# Designing a minibinder against a lasso peptide biosynthesis B2 protein

This site on the lasso peptide biosynthesis B2 protein from Bacteroidota mixes hydrophobic side chains, backbone polar groups and charges of both signs. A binder has to cover the first while accommodating the others. All complexes described here are modeled, so every binding outcome is a prediction rather than a measurement.

Target: MNLPRRFKRLSRKEKKLFFRAFRCLFVAFLKTSFLPMKKYIRCMGTENKVINFVPDEKTAAFLADLKQAIRRAAKYAPFKSKCLQQAYAGKLILNRENIPATIFFGVAKDDMGGLKAHAWLKSGDFFVSGGKESPAFTVVSFFS

Starting binder: DLRAFLASLDDEELRDYARERLERIRKEHGVPYSPNVDDVVFFYRRVVRSGSEYDVFKAYFGFER

Here is the predicted structure of the unmutated complex.
């Protein structure tokens, strides 16, 4: 793993969260590669469950730190860490923190007449991962 | 079973089901994007062909760039 000098400027807290995110991305990579989706997504919550959540200031700060940690870890991961793995990894961490969150699955037609898909993670109104691309997709399933 | 239910619908019924489900999702989650019924119908037709919604998701999530 080849980490840039920018990594050395991260605080101890940010570095710990980076490695935690990296570990959870690897777990997500293994599960999404070797298990049927039905098995690994069921553990992430109840399908089509609506949750209401408004984070306090401390939780909102943690969510922002987590978003950056996942982004950084995915950038340098030597294994598949795309939208599905990023959303899954974020949900794993938020579950352990007892912070409510929802994984959304969306679809759209691509330019070739095929299907493309996206996954993103929200906690309340905060996009933890996959938010930039999500407006182009239509939600067909979600797990809270 | 979602595949079996979707397979029982004709084209008009499938579109109506997709529209109703999208409106329910919009109301419950207040999603700020523009839902596309045609894309959902396209997805459902793939589910009928593939055997389950999870098989479709795995094909398009796990290995897409």
């Amino acid at each position: 793993m080849n980490l840039p000098r920018r990594f050395k400027r991260l605080s101890r807290k940010e570095k710990k969260l980076f490695f935690r995110a990296f570990r959870c991305l690897f777990v997500a990579f293994l599960k999404t590669s070797f298990l049927p989706m039905k098995k690994y997504i069921r553990c992430m919550g109840t399908e089509n469950k609506v949750i209401n959540f408004v984070p306090d200031e401390k939780t909102a700060a943690f969510l922002a730190d987590l978003k950056q940690a996942i982004r950084r870890a995915a950038k340098y991961a030597p294994f598949k860490s795309k939208c599905l793995q990023q959303a899954y990894a974020g949900k794993l961490i938020l579950n352990r923190e007892n912070i409510p969150a929802t994984i959304f699955f969306g679809v759209a037609k691509d330019d070739m007449g095929g299907l493309k898909a996206h996954a993103w993670l929200k906690s309340g109104d905060f996009f933890v991962s996959g938010g930039k691309e999500s407006p182009a997709f239509t939600v067909v399933s979600f797990f809270s | 079973d979602l595949r079996a239910f979707l397979a029982s619908l004709d084209d008009e019924e499938l579109r109506d089901y997709a529209r109703e489900r999208l409106e329910r999702i919009r109301k419950e989650h207040g999603v700020p994007y523009s839902p596309n019924v045609d894309d959902v119908v396209f997805f459902y037709r793939r589910v009928v062909r593939s055997g389950s919604e999870y098989d479709v998701f795995k094909a398009y999530f796990g290995f897409e760039r």

The 65-residue binder meets the target through helices 2, 3 and 4 and the loop after helix 2. Each design applies swaps to the parent, the best binder up to that point. Swaps always name binder residues.

## R21F+Y54P

R21F+Y54P is predicted to diminish binding sharply. In the parent, R21 hydrogen-bonds to target N48 and the V140 backbone, while Y54 lies against target M37, K38 and I41. Phenylalanine cannot make those bonds, and proline may disrupt helix 4, but the modeled complex is too uncertain to interpret.

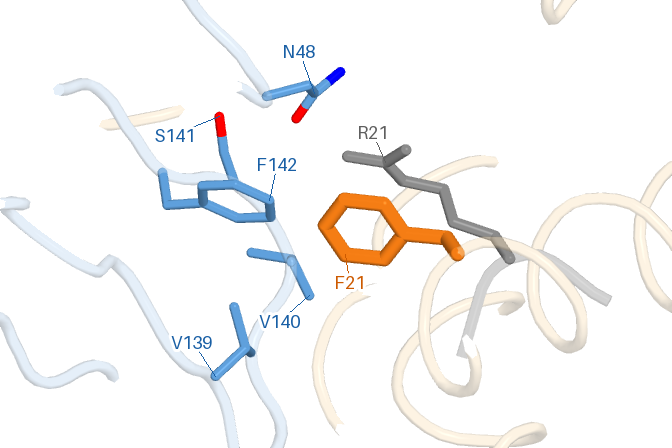
R21F near target N48 and V140, with the old side chain gray, the new one orange and target residues blue. Only one of the repeated predictions is pictured each time, with dashes for its possible hydrogen bonds; the text goes by what most predictions agree on, which may be fewer bonds.

## E53Q

E53Q is predicted to boost binding and becomes the parent. The binder's glutamate sits close to target E47, whereas glutamine hydrogen-bonds to it. Relief of repulsion between like charges is the likely benefit.

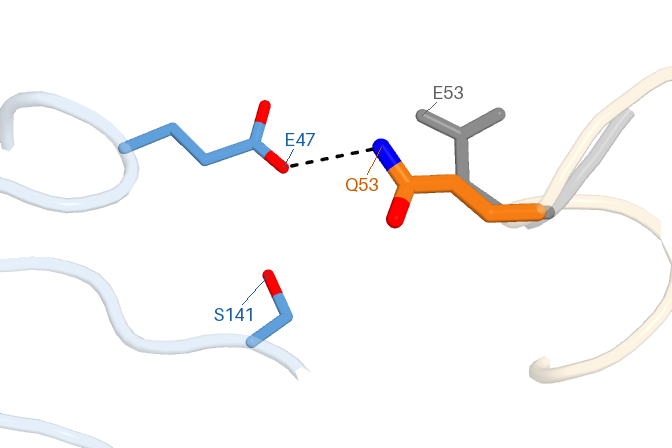
E53Q with target E47 and S141.

## H29V+D39H+F63Q

H29V+D39H+F63Q is predicted to bind better, and all three swaps carry forward. V29 keeps the histidine's contacts with target F104 and F142. Where D39 meets target A108 and K109, H39 also reaches V107 and T138, hydrogen-bonding to the former's backbone and to the latter. Position 63 stays off the interface. The wider reach at 39 plausibly helps, though no swap is isolated.

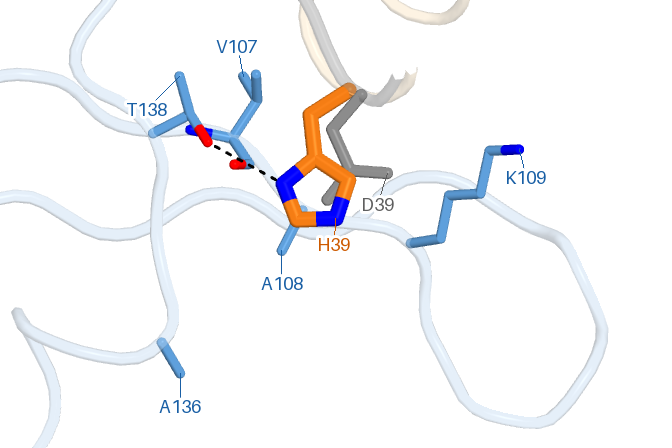
D39H with target V107, A108, K109 and T138.

## Y54F+R65L

Y54F+R65L is predicted to be tolerated without gain, so the parent stays. F54 retains target M37, K38 and I41 and adds F143, suggesting that the tyrosine hydroxyl is dispensable. L65 gives up only a glancing contact with target K80.

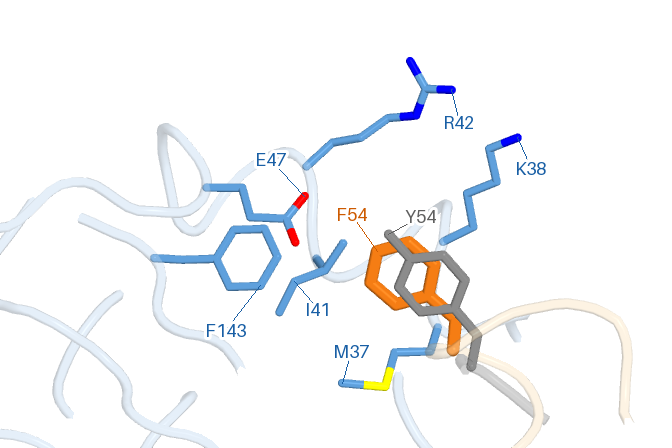
Y54F with target M37, K38, I41 and F143.

## E28N+Y54D+F61R

E28N+Y54D+F61R is predicted to be damaging. N28 loses target V50, and D54 trades the ring's packing for a hydrogen bond to the target's M37 backbone. R61 shifts to target T32, leaving the pocket around L84, F105 and A117 that F61 fills. The new polar contacts apparently fail to repay the lost packing.

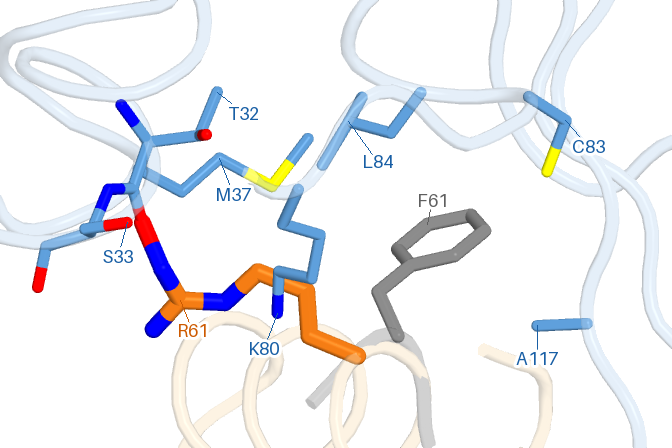
F61R with target T32, C83, L84 and A117.

## Y33D+N36T

The Y33D+N36T design is predicted to bind far worse. D33 abandons target V139, which the tyrosine covers, and T36 only brushes target T138, losing the backbone hydrogen bond made by N36. Together they probably loosen the binder loop's hold on this strand.

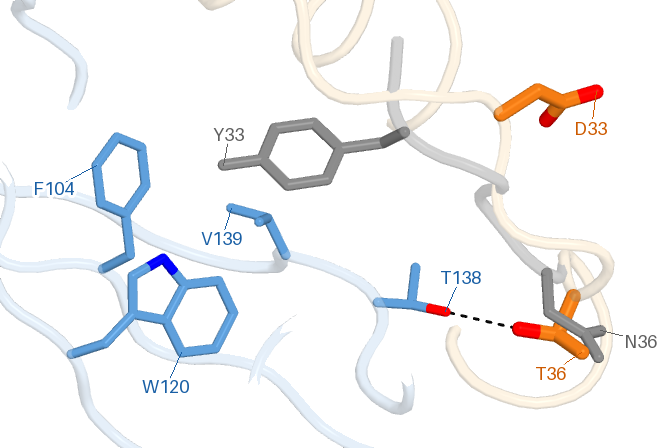
Y33D+N36T with target T138 and V139.

## Y60F+R65Q

Y60F+R65Q is predicted to be advantageous and becomes the parent. F60 keeps target L115 and extends to A117, while Q65 drops the arginine's faint contact with target K80. A less polar ring may suit this hydrophobic strand, but the pair shares the credit.

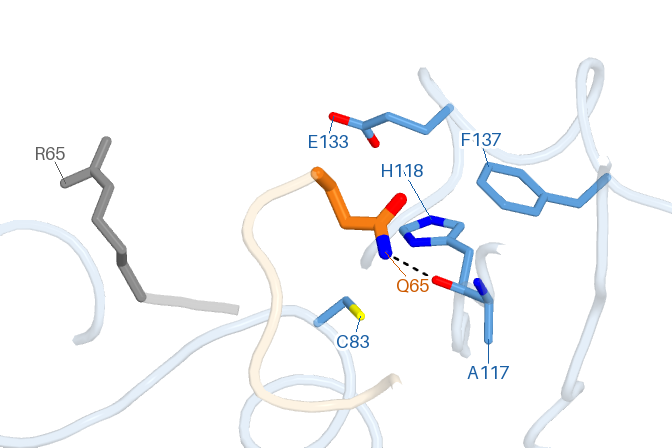
R65Q near target C83, A117 and H118, with the old binder laid onto the new pose.

## N36D+F61Y+E64S

N36D+F61Y+E64S is predicted to diminish binding. D36 preserves the backbone bond to target T138. Y61 stays in the pocket but loses target C83, A119 and the backbone bond to K80, and S64 lets go of target K82. The pocket may accommodate a hydroxyl poorly, although the other swaps could be responsible.

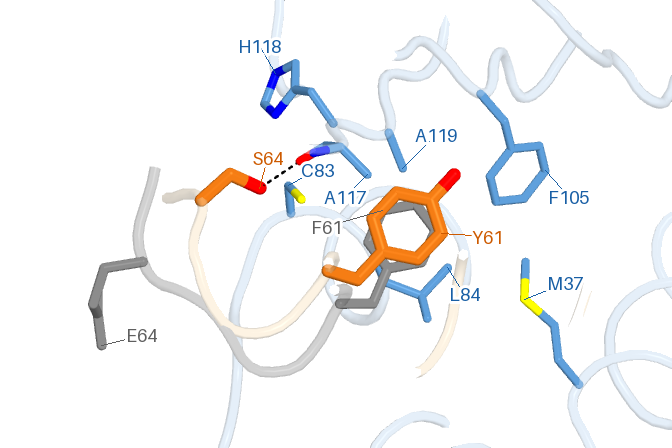
F61Y+E64S with target C83, L84, F105, A117 and H118.

## Q65K

Q65K leaves predicted binding essentially unchanged and is not kept. K65 gains a backbone hydrogen bond with target K82 where Q65 has no lasting contact, but a bond at the chain's end seems to be worth little.

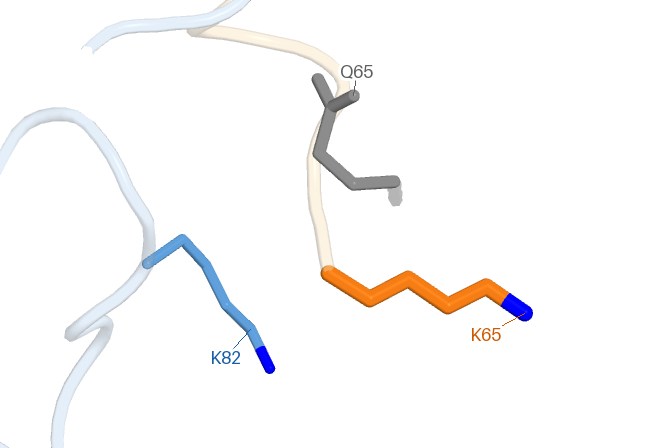
Q65K beside target K82, with the old binder laid onto the new pose.

## E28N

On its own, E28N is predicted to bind worse. E28 rests against target K49, V50 and F142 and hydrogen-bonds to the V50 backbone. The shorter, neutral asparagine merely grazes V50 and F142, and binder H39 also loses contacts. Glutamate's reach, and perhaps its charge near K49, appears to matter.

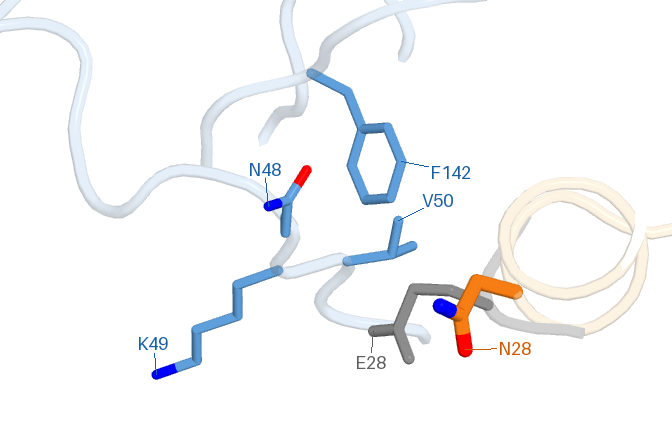
E28N with target K49, V50 and F142.

## H39Y+Q65R

H39Y+Q65R is predicted to be tolerated, and the parent is retained. Y39 covers target V107, A108, K109 and T138 without the histidine's hydrogen bonds, while R65 skims target K80 and K82. Filling the space at 39 may count for more than bonding there.

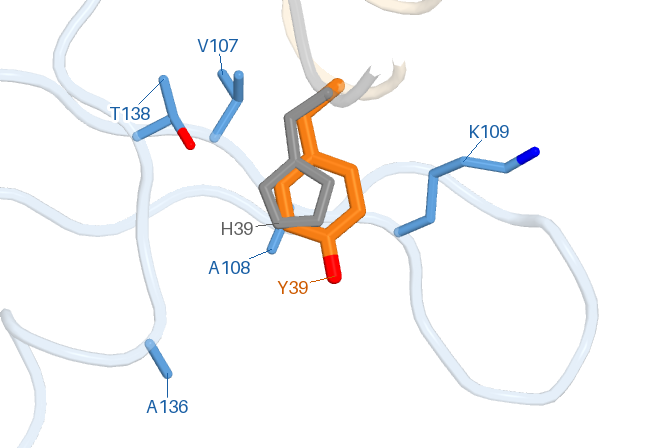
H39Y with target V107, A108, K109 and T138.

## R21G+F42K+F43Q

R21G+F42K+F43Q is predicted to be severely damaging. It removes the arginine that bonds to target N48 and both helix 3 rings, which between them cover target V107, K109, G114, L115 and V140. Polar side chains should suit this largely nonpolar patch poorly, but no reliable complex emerges to show which loss dominates.

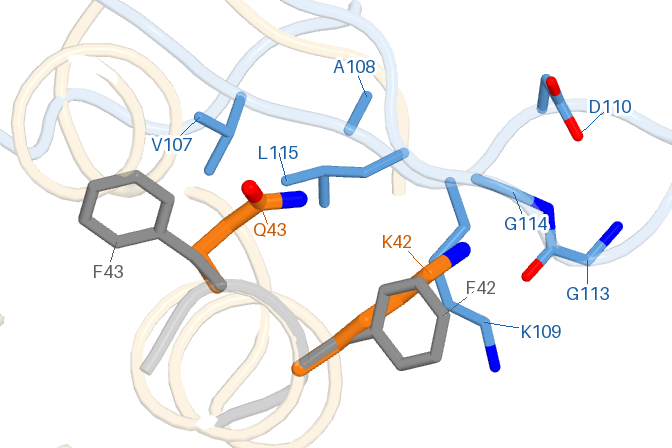
F42K+F43Q near target V107, K109, G114 and L115, with the variant laid onto the earlier design's pose.

## V29E+F43L

Binding is predicted to diminish greatly with V29E+F43L. E29 brings a charge against target F104 and V139 and loses F142. L43 keeps target V107 and V140 but no longer reaches L115, and binder E28 detaches from target V50. Either the charge or the smaller side chain could be costly.

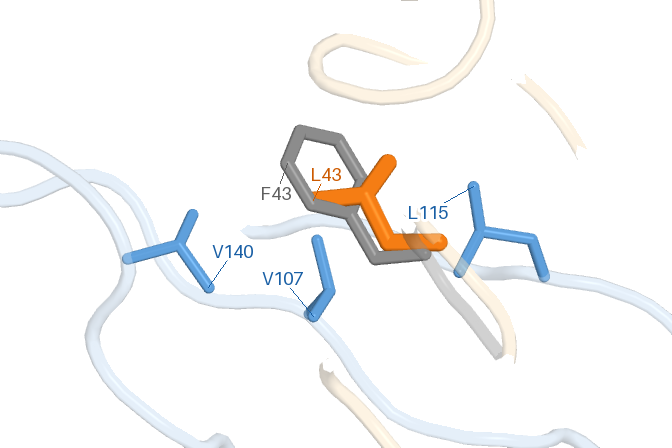
F43L with target V107, L115 and V140.

## K58Q

K58Q is predicted to boost binding and is carried forward. The lysine has no stable partner, whereas Q58 sits against target P36 and hydrogen-bonds to the M37 backbone. A neutral amide probably settles more easily here, close to the target's own K38.

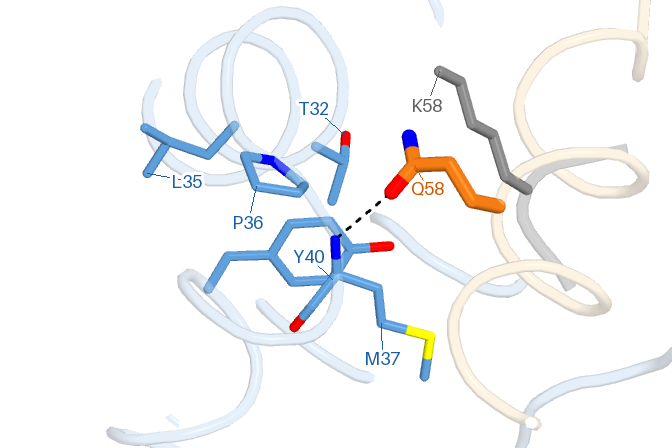
K58Q with target L35, P36 and M37.

## N36H+F42W+E64S

N36H+F42W+E64S is predicted to bind worse. W42 meets the same target residues as F42, namely K109, G114 and L115. H36 loses the backbone bond to target T138, S64 loses target K80 and K82, and binder E28 comes away from target V50. These peripheral losses may explain the decline, with the larger ring adding no new partner.

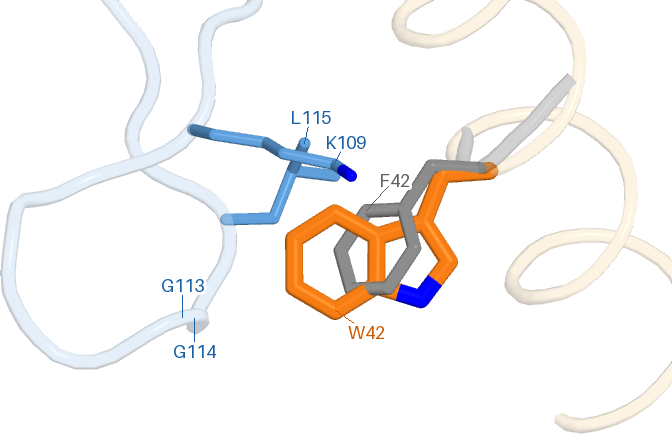
F42W with target K109, G114 and L115.

## Y33F+Q53F

Y33F+Q53F is predicted to be neutral and is not adopted. F33 still covers target V139 without the tyrosine's hydrogen bond, and F53 leans on target E47 instead of bonding to it. This suggests that the ring is what counts at 33, and the absence of negative charge at 53.

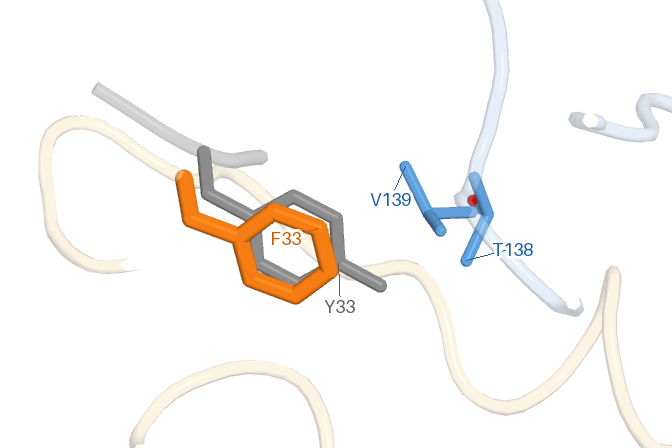
Y33F with target T138 and V139.

## F57H

F57H alone is predicted to bind much worse. F57 nests among target M37, F105, V107, A117 and V140, and histidine keeps only M37. A smaller, polar ring seems unable to fill this hydrophobic hollow.

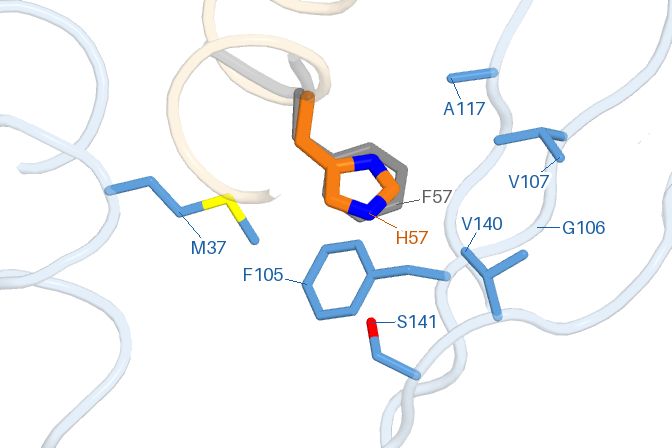
F57H with target M37, F105, V107, A117 and V140.

## H39F

H39F is predicted to make little difference, so histidine stays. F39 contacts target V107, A108, K109 and T138 while forgoing the hydrogen bonds. As with tyrosine, ring packing appears sufficient.

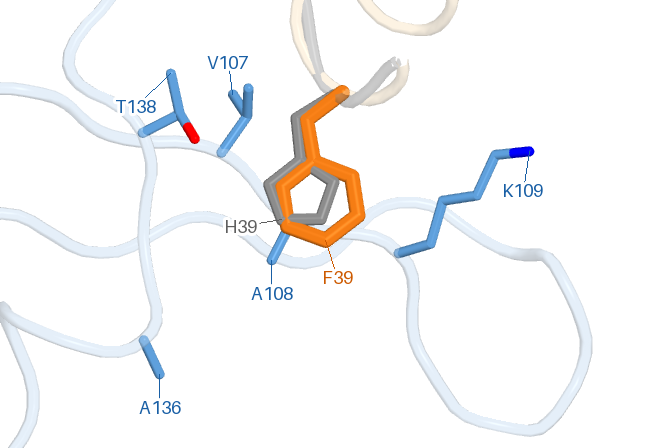
H39F with target V107, A108, K109 and T138.

## The resulting binder

The best design carries H29V+D39H+E53Q+K58Q+Y60F+F63Q+R65Q. It is predicted to bind far better than the starting binder, with a confidently modeled interface.

Final binder: DLRAFLASLDDEELRDYARERLERIRKEVGVPYSPNVDHVVFFYRRVVRSGSQYDVFQAFFGQEQ

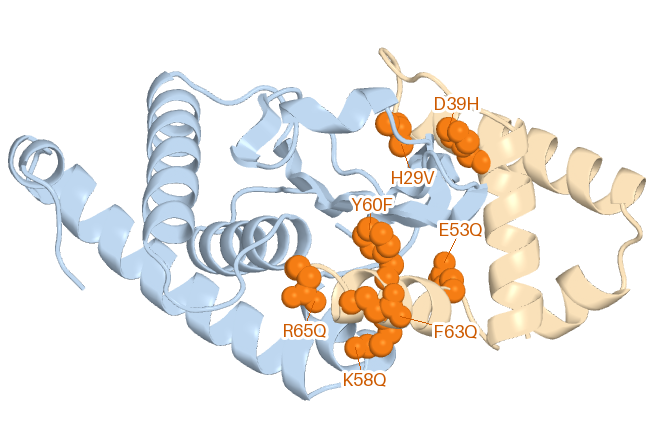
The final complex, with the target pale blue, the binder pale orange and side chains that differ from the start as orange spheres.

## What this target wants

The predictions favor a hydrophobic, aromatic core. The clearest case is binder F57, in the hollow around target F105, V107 and V140, where histidine is a poor substitute. Binder F61 fills the pocket by target L84, F42 and F43 cover target L115, and F60 adjoins target A117, though these were changed only alongside other swaps. Rings also suit binder position 33 (tyrosine or phenylalanine), 39 (either of those or histidine) and 54 (tyrosine or phenylalanine), while binder I25 and V29 give nonpolar cover to target F142.

Around that core, the predictions favor binder E28 reaching the target's V50 backbone, Q58 meeting its M37 backbone, and an uncharged residue at 53 facing its E47. Binder R21, N36 and E64 are worth keeping, on the weaker evidence of combined swaps, whereas position 65 accepts varied side chains. They disfavor an acid beside target E47, a short amide at binder position 28, and smaller or charged side chains in place of the interface rings.